Target: plasmid stabilization system protein, from Bacteria candidate phyla.

Target sequence: MELRFRESAVVDVRTFVTSYIEGFFELYSDTGIWSEDAILQNVFSNGEKLFRDLYDAIEMQLSGSRVLGRKKLDRGWYECRFRSGTRLIIVYYSEDKKARIRWIESMHIERKPIIF

Starting minibinder: MSSDFREFFREERRKFRYLRSSLKEIRKLKKELKSGGGSSRLRRKLIAALLDFKERFQKSFPGKGDPRVVDYLEKEIKEVRS

Modelled complex:
Amino acid sequence: MELRFRESAVVDVRTFVTSYIEGFFELYSDTGIWSEDAILQNVFSNGEKLFRDLYDAIEMQLSGSRVLGRKKLDRGWYECRFRSGTRLIIVYYSEDKKARIRWIESMHIERKPIIF
Amino acid sequence: MSSDFREFFREERRKFRYLRSSLKEIRKLKKELKSGGGSSRLRRKLIAALLDFKERFQKSFPGKGDPRVVDYLEKEIKEVRS
């Protein structure tokens, strides 16, 4: 199946990335341990890896012909819950069987503290 | 906006890579400015790099990103100009 994003799912991923940066600042700016420069350096250094890990986890769970452990919702949508490492990911998707497209309609990506 | 799953993640990773590289250049210029006695050419290059990072950051994130990032960059620009 070909995976595609709806615009609402694109917004969900981008909102998560914004909260990821906010989480770094919330966790470390009040401690006095890291300068703002160091916080930003760590955010962007880890963010590229974060996106690679998200891509790999979603592709592994959703790109095949079957989606194991999916929950059927009303209106032809499905819910799939899985982890990328310790991070919970919930994907809501629909299928266009004629086009062989699995549309990622929305996503929830768990916010987790960043641990050194 | 791309609806292709692979292309979306490629573009998002590119944004982070660019911002990371931009921060490395900013840090390099700050070190050169400290050791080099504050040449006006280095000051102009540093201000340009800070403005470029700010523009890229605000374009890359919803709502122009976390305001603490923008406040930091504006503080840094002000310091270089003083």

Every structure and outcome here comes from a prediction model, and none is a laboratory measurement.

## Step 1: R27->Q/F57->M

R27->Q/F57->M is predicted to underperform the starting design by a wide margin. In the parent sequence, R27 on the binder's first helix forms a salt bridge with target D37 and a hydrogen bond to target Q41, while F57 on the second helix rests against target F44. The variant gives up a charge and an aromatic ring, and either loss could explain why it cannot be placed reliably. It is dropped.

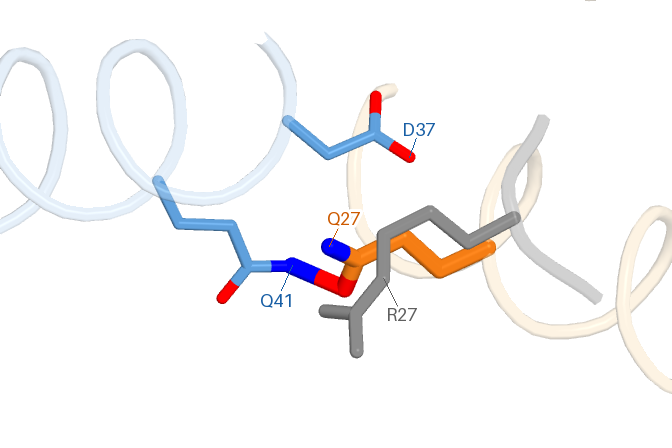
R27->Q near target D37 and Q41, with the old side chain gray, the new one orange and target residues blue. Here and below, any dashes link polar atoms that lie close in one sampled model; the description keeps to bonds found in a majority of the models.

## Step 2: F5->D/F57->Y

Computationally, F5->D/F57->Y binds far less favorably than the parent sequence and is discarded. Binder F5, at the start of the first helix, nestles among target L3, F5, Y55, I58 and I104. Aspartate would bring a charge into this greasy patch, close to acidic target E59, while tyrosine only adds a hydroxyl at binder position 57. The aspartate is the likelier culprit, though the variant has no dependable pose.

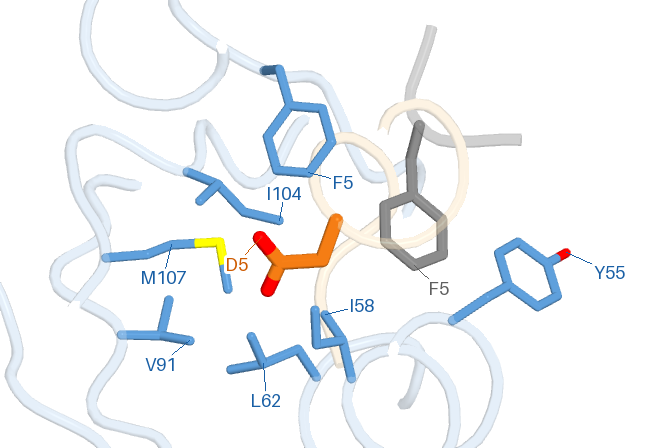
F5->D laid onto the earlier design's pose, with target F5, Y55, I58 and I104.

## Step 3: F16->A/L23->R

F16->A/L23->R is expected to impair binding severely and is not kept. On the first helix, binder F16 lies against target V17, F44, G47, E48 and F51, and binder L23 covers target L40 and F44. The model finds no convincing complex, plausibly because alanine leaves a gap and arginine puts a charge on a hydrophobic surface.

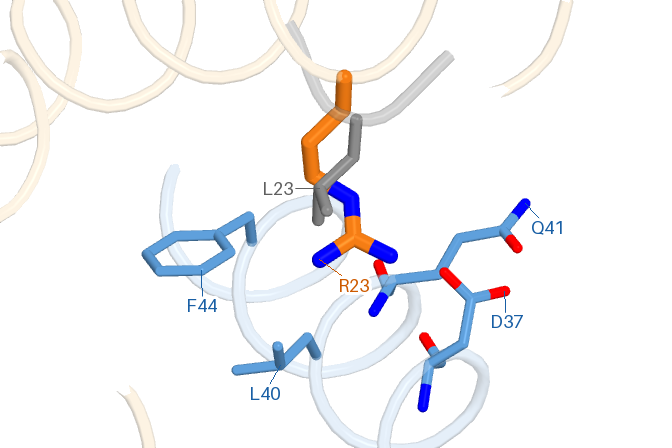
L23->R laid onto the earlier design's pose, with target D37, L40, Q41 and F44.

## Step 4: S3->E

Relative to the parent sequence, S3->E seems to leave predicted complex formation unaffected. This residue in the binder's N-terminal loop hydrogen-bonds to target F5 backbone to backbone, which glutamate does equally well. The longer side chain reaches target V10, but binder F5 loses touch with target I104. Serine stays.

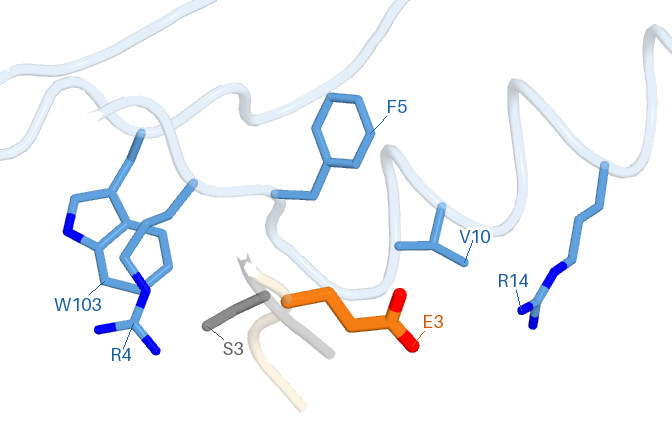
S3->E with target R4, F5, V10 and W103.

## Step 5: F5->Y/K15->Y

In predicted binding, the F5->Y/K15->Y variant is impaired, and it is set aside. Replacing K15 on the binder's first helix removes a positive charge near target R14, which ought to be harmless. Tyrosine at binder position 5, however, must fit a hydroxyl into a largely nonpolar site. That may be the cost, but the pose is too uncertain to tell.

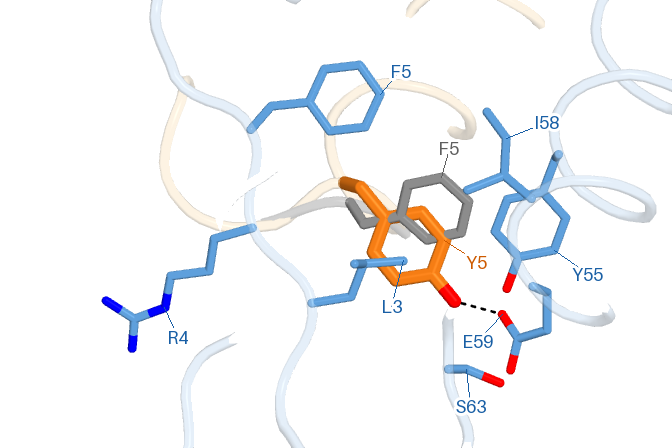
F5->Y with target L3, F5, Y55, I58 and E59.

## Step 6: E12->Y/L19->E

E12->Y/L19->E is predicted to fall far short of the parent sequence and is rejected. On the first helix, binder E12 pairs with target R14 and leans on target F51, while binder L19 touches target F44. No trustworthy pose emerges. Losing the salt bridge and placing an acid against an aromatic ring are both reasonable explanations.

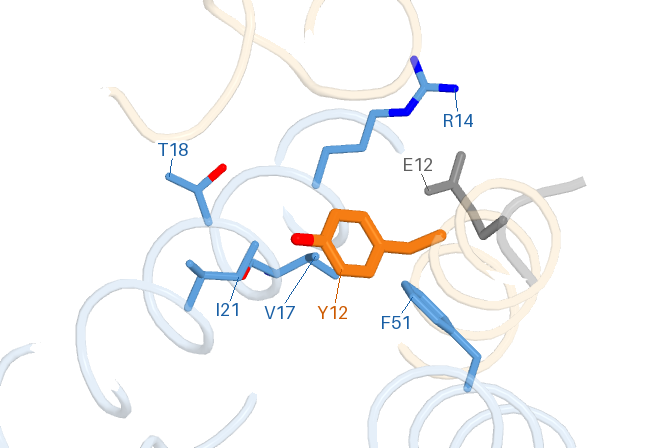
E12->Y laid onto the earlier design's pose, with target R14, V17 and F51.

## Step 7: S3->I/P67->S

As modelled, S3->I/P67->S binds far more favorably and becomes the parent sequence. Binder I3 keeps the backbone bond to target F5 and adds a nonpolar contact with target V10. Just before the third helix, binder P67 had no consistent partner, whereas serine hydrogen-bonds to target E22.

Elsewhere, binder D66 no longer sits close to the like-charged target E22, binder K30 pairs with target D37, and binder F16 and F57 reach target I21. Glutamate also reached V10 in step 4 without benefit, so that contact alone is an unlikely explanation, but neither mutation is tested separately.

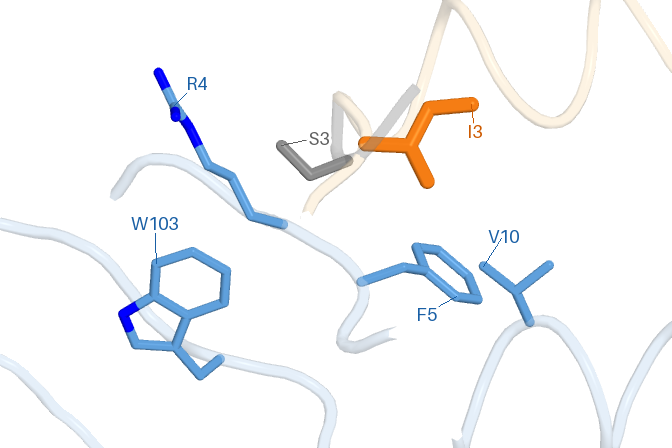
S3->I with target R4, F5, V10 and W103.

## Step 8: F9->K

F9->K is predicted to improve binding and is carried forward. Binder F9, on the first helix, contacts target F5, F51, L54, Y55 and I58. Lysine retains only F51 and Y55, which its hydrocarbon stem can lie against. Meanwhile binder F5 regains target I104, binder F8 reaches target F51, and binder E11 forms a salt bridge with target R14. An unfavorable approach between binder R13 and target R52 also disappears. The gain may come from this resettling, since position 9 itself covers less of the target.

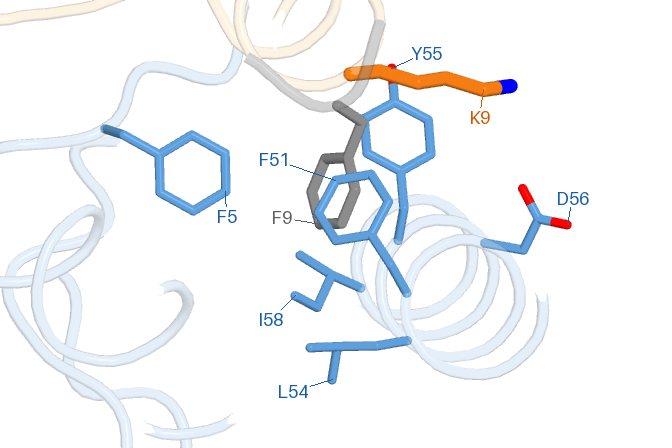
F9->K with target F5, F51, L54, Y55, D56 and I58.

## Step 9: F5->A/R27->H

Relative to the parent sequence, F5->A/R27->H seems to favor the modelled complex, and both mutations are kept. Binder A5 gives up target I58, E59 and I104, but still touches target L3, F5 and Y55. Its backbone keeps the hydrogen bond to L3 and adds one to Y55, and binder K9 now pairs with target D56. A smaller residue may let this end of the helix seat differently. Taken with steps 2 and 5, this suggests that avoiding polar side chains matters more than bulk here.

Binder R27 has already lost its salt bridge with target D37 by this stage. Histidine also forfeits the hydrogen bond to target Q41 and only grazes that residue.

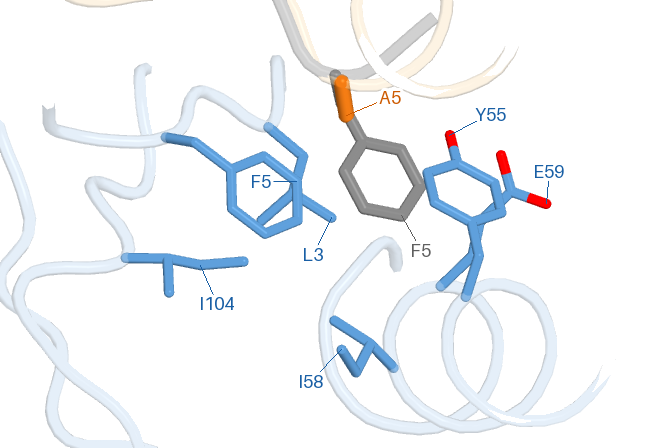
F5->A with target L3, F5, Y55, I58, E59 and I104.

## Step 10: K15->E/F16->Y

Predicted binding is essentially unchanged for K15->E/F16->Y, so neither is adopted. Binder E15 removes the like-charge approach to target R14 but finds no lasting partner. Binder Y16 keeps the ring's contacts with target F44, G47 and E48 and hydrogen-bonds to the G47 backbone. Binder F57 and F61 lose target I21 and V17, respectively, perhaps offsetting those gains.

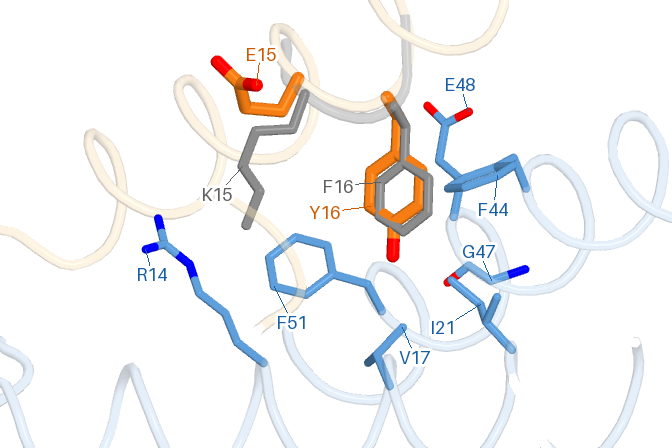
K15->E/F16->Y with target R14, F44, G47 and E48.

## Step 11: K30->R/S60->G

K30->R/S60->G is predicted to outperform the parent sequence and replaces it. On the first helix, binder R30 preserves the lysine's salt bridge with target D37 and also lies against that residue, as suits arginine's broad, flat tip. Binder H27 gains a hydrogen bond to D37 as binder Y72 loses one.

At the end of the second helix, binder S60 had no regular target contact, and glycine only brushes target R14. Its flexibility may help nearby binder P62 settle against R14. Either mutation could carry the gain.

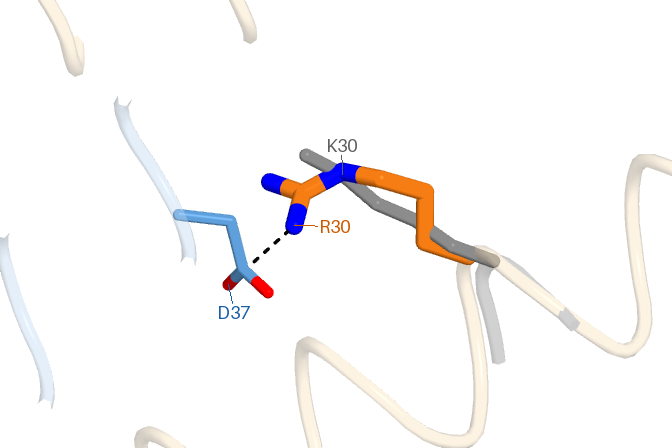
K30->R with target D37.

## Step 12: M1->G/S2->D

Computationally, M1->G/S2->D binds comparably to the parent sequence, which is retained. At the binder's N-terminus, M1 makes a backbone hydrogen bond with target E7, while glycine only skims target E7 and V10. Binder D2 stays against target W103 and exchanges serine's hydrogen bond to target R4 for a salt bridge with target R6 and a bond to the E7 backbone. This looks like an even trade of polar partners.

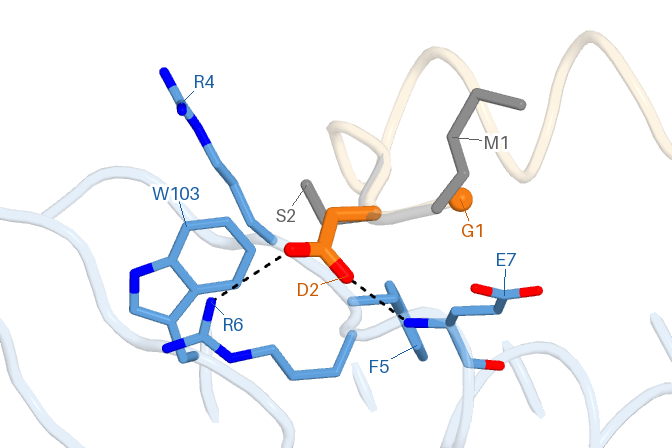
M1->G/S2->D with target R4, R6, E7 and W103.

## Step 13: F61->L/E76->L

F61->L/E76->L is expected to weaken binding and is dropped. In the loop after the second helix, binder F61 spans target T18, I21 and F44, but leucine reaches only T18. Binder F16 loses target F44 too. Position 76, on the binder's third helix, has no persistent target contact as either residue, so thinner packing around F44 is the more likely cause.

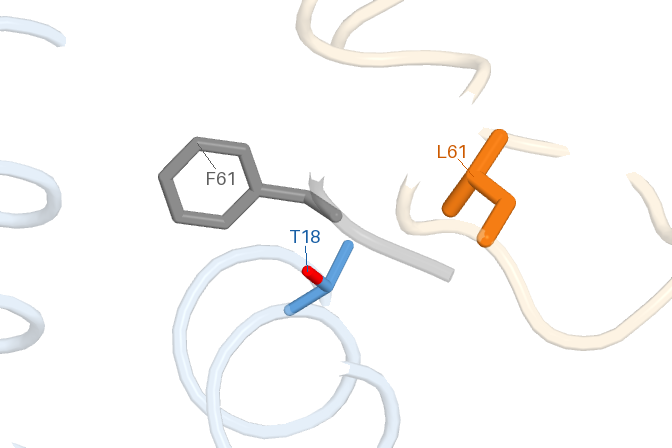
F61->L with target T18, the old binder laid onto the new pose.

## Step 14: L23->M/P62->L

Relative to the parent sequence, L23->M/P62->L seems to disfavor the predicted complex and is discarded. Binder M23 covers target L40, Q41 and F44 just as leucine does. Binder P62 rests on target R14 and makes a backbone hydrogen bond with target T18, whereas leucine only grazes target T18 and E22. Binder F61 picks up the bond to T18 but loses its packing against T18 and target F44. Proline's rigidity may be what holds this loop, and its neighboring ring, in place.

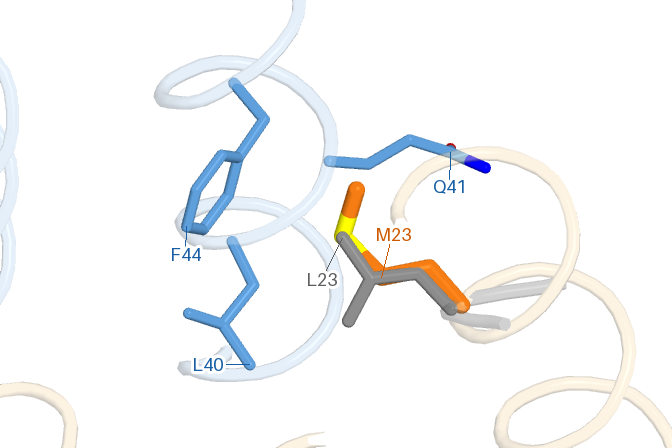
L23->M with target L40, Q41 and F44.

## Step 15: F57->Y/Y72->F

The F57->Y/Y72->F variant is about level with the parent sequence in predicted binding and is not taken up. Binder Y57 keeps target F44, reaches target I21 and hydrogen-bonds to target E22. On the third helix, binder F72 covers target F25, E36 and L40 as tyrosine does, although binder K75 loses its salt bridge with E36. The rings appear to matter more than the hydroxyls.

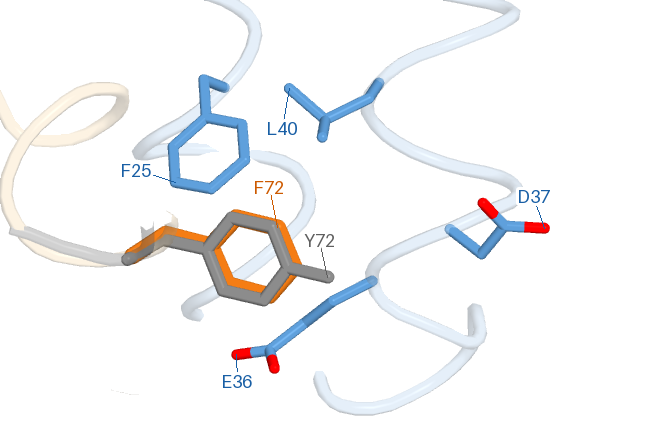
Y72->F with target F25, E36, D37 and L40.

## Step 16: S2->D/F57->Y

S2->D/F57->Y is predicted to match the parent sequence, which again stands. Binder D2 once more swaps target R4 for R6 and E7, and binder Y57 adds its hydrogen bond to target E22 while staying on target F44. The new polar bonds may only repay the cost of shedding water. This tolerance of Y57 also points to F5->D as the problem in step 2, albeit in a different background.

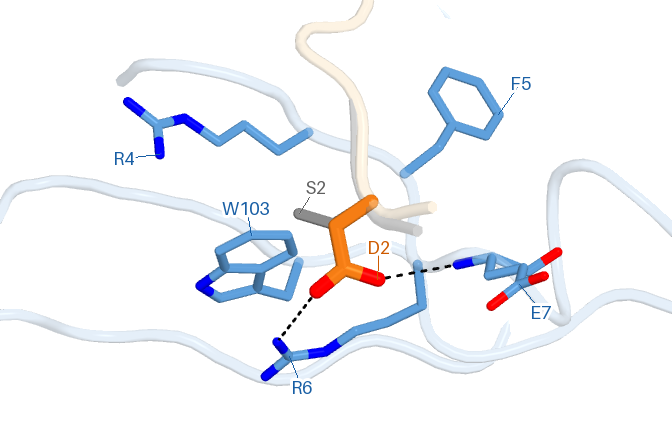
S2->D with target R4, R6, E7 and W103.

## Step 17: K9->M/E12->D

As modelled, K9->M/E12->D binds far less favorably than the parent sequence and is rejected. Binder M9 touches target F51, R52 and Y55 but cannot keep lysine's salt bridge with target D56. The shorter binder D12 still pairs with target R14 and contacts target F51, but no longer lies along R14. Binder P62 also leaves R14, and binder K75 loses target E36. Lysine has outdone phenylalanine at position 9, so a preference for its charge is plausible, though D12 may share the cost.

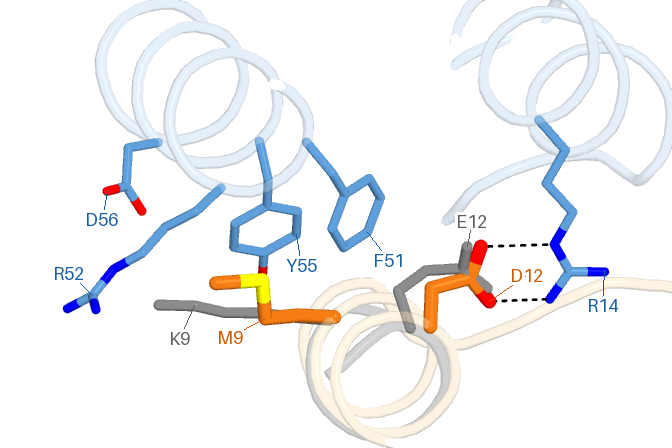
K9->M/E12->D with target R14, F51, R52, Y55 and D56.

## The resulting design

The best design comes from step 11 and carries S3->I/F5->A/F9->K/R27->H/K30->R/S60->G/P67->S. It is predicted to bind far better than the start, with a confidently modelled interface.

Final sequence: MSIDAREFKREERRKFRYLRSSLKEIHKLRKELKSGGGSSRLRRKLIAALLDFKERFQKGFPGKGDSRVVDYLEKEIKEVRS

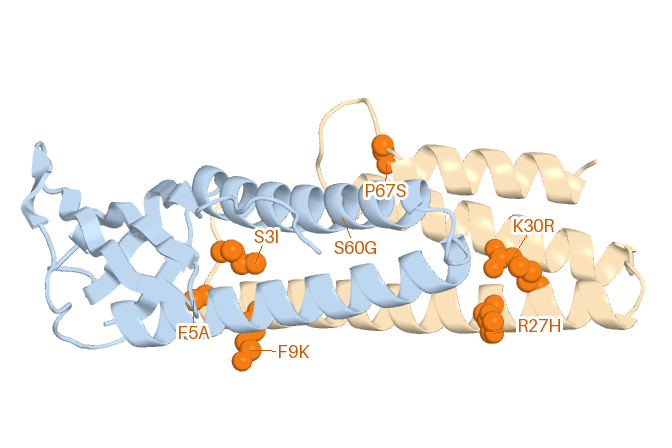
The whole final complex, with the target pale blue, the binder pale orange and side chains that differ from the start as orange spheres.

## What the target wants

The predictions favor hydrophobic cover over target F44 and nearby I21, L40 and F25. The binder supplies it with aromatic rings at 16, 53, 57, 61 and 72 and aliphatic side chains at 19, 23 and 69, with P62 probably bracing the loop. At the target's L3–F5 strand, they favor backbone pairing through binder I3 and a small, nonpolar A5, with binder F8 covering target F5, V10, V13 and F51.

Around these patches, the favored design matches the target's charges: binder K9 with target D56, E11 and E12 with R14, R20 with E48, R30 with D37, and R68 with E26 and D30. Binder S67 offers a hydrogen bond to target E22.

The predictions argue against polar side chains at binder position 5, charges at 19 or 23, smaller residues at 16 or 61, and replacing K9, E12 or P62. All of these warnings come from paired mutations, so each is provisional. Extra polar bonds from binder positions 2, 16 and 57 are tolerated but bring no predicted gain.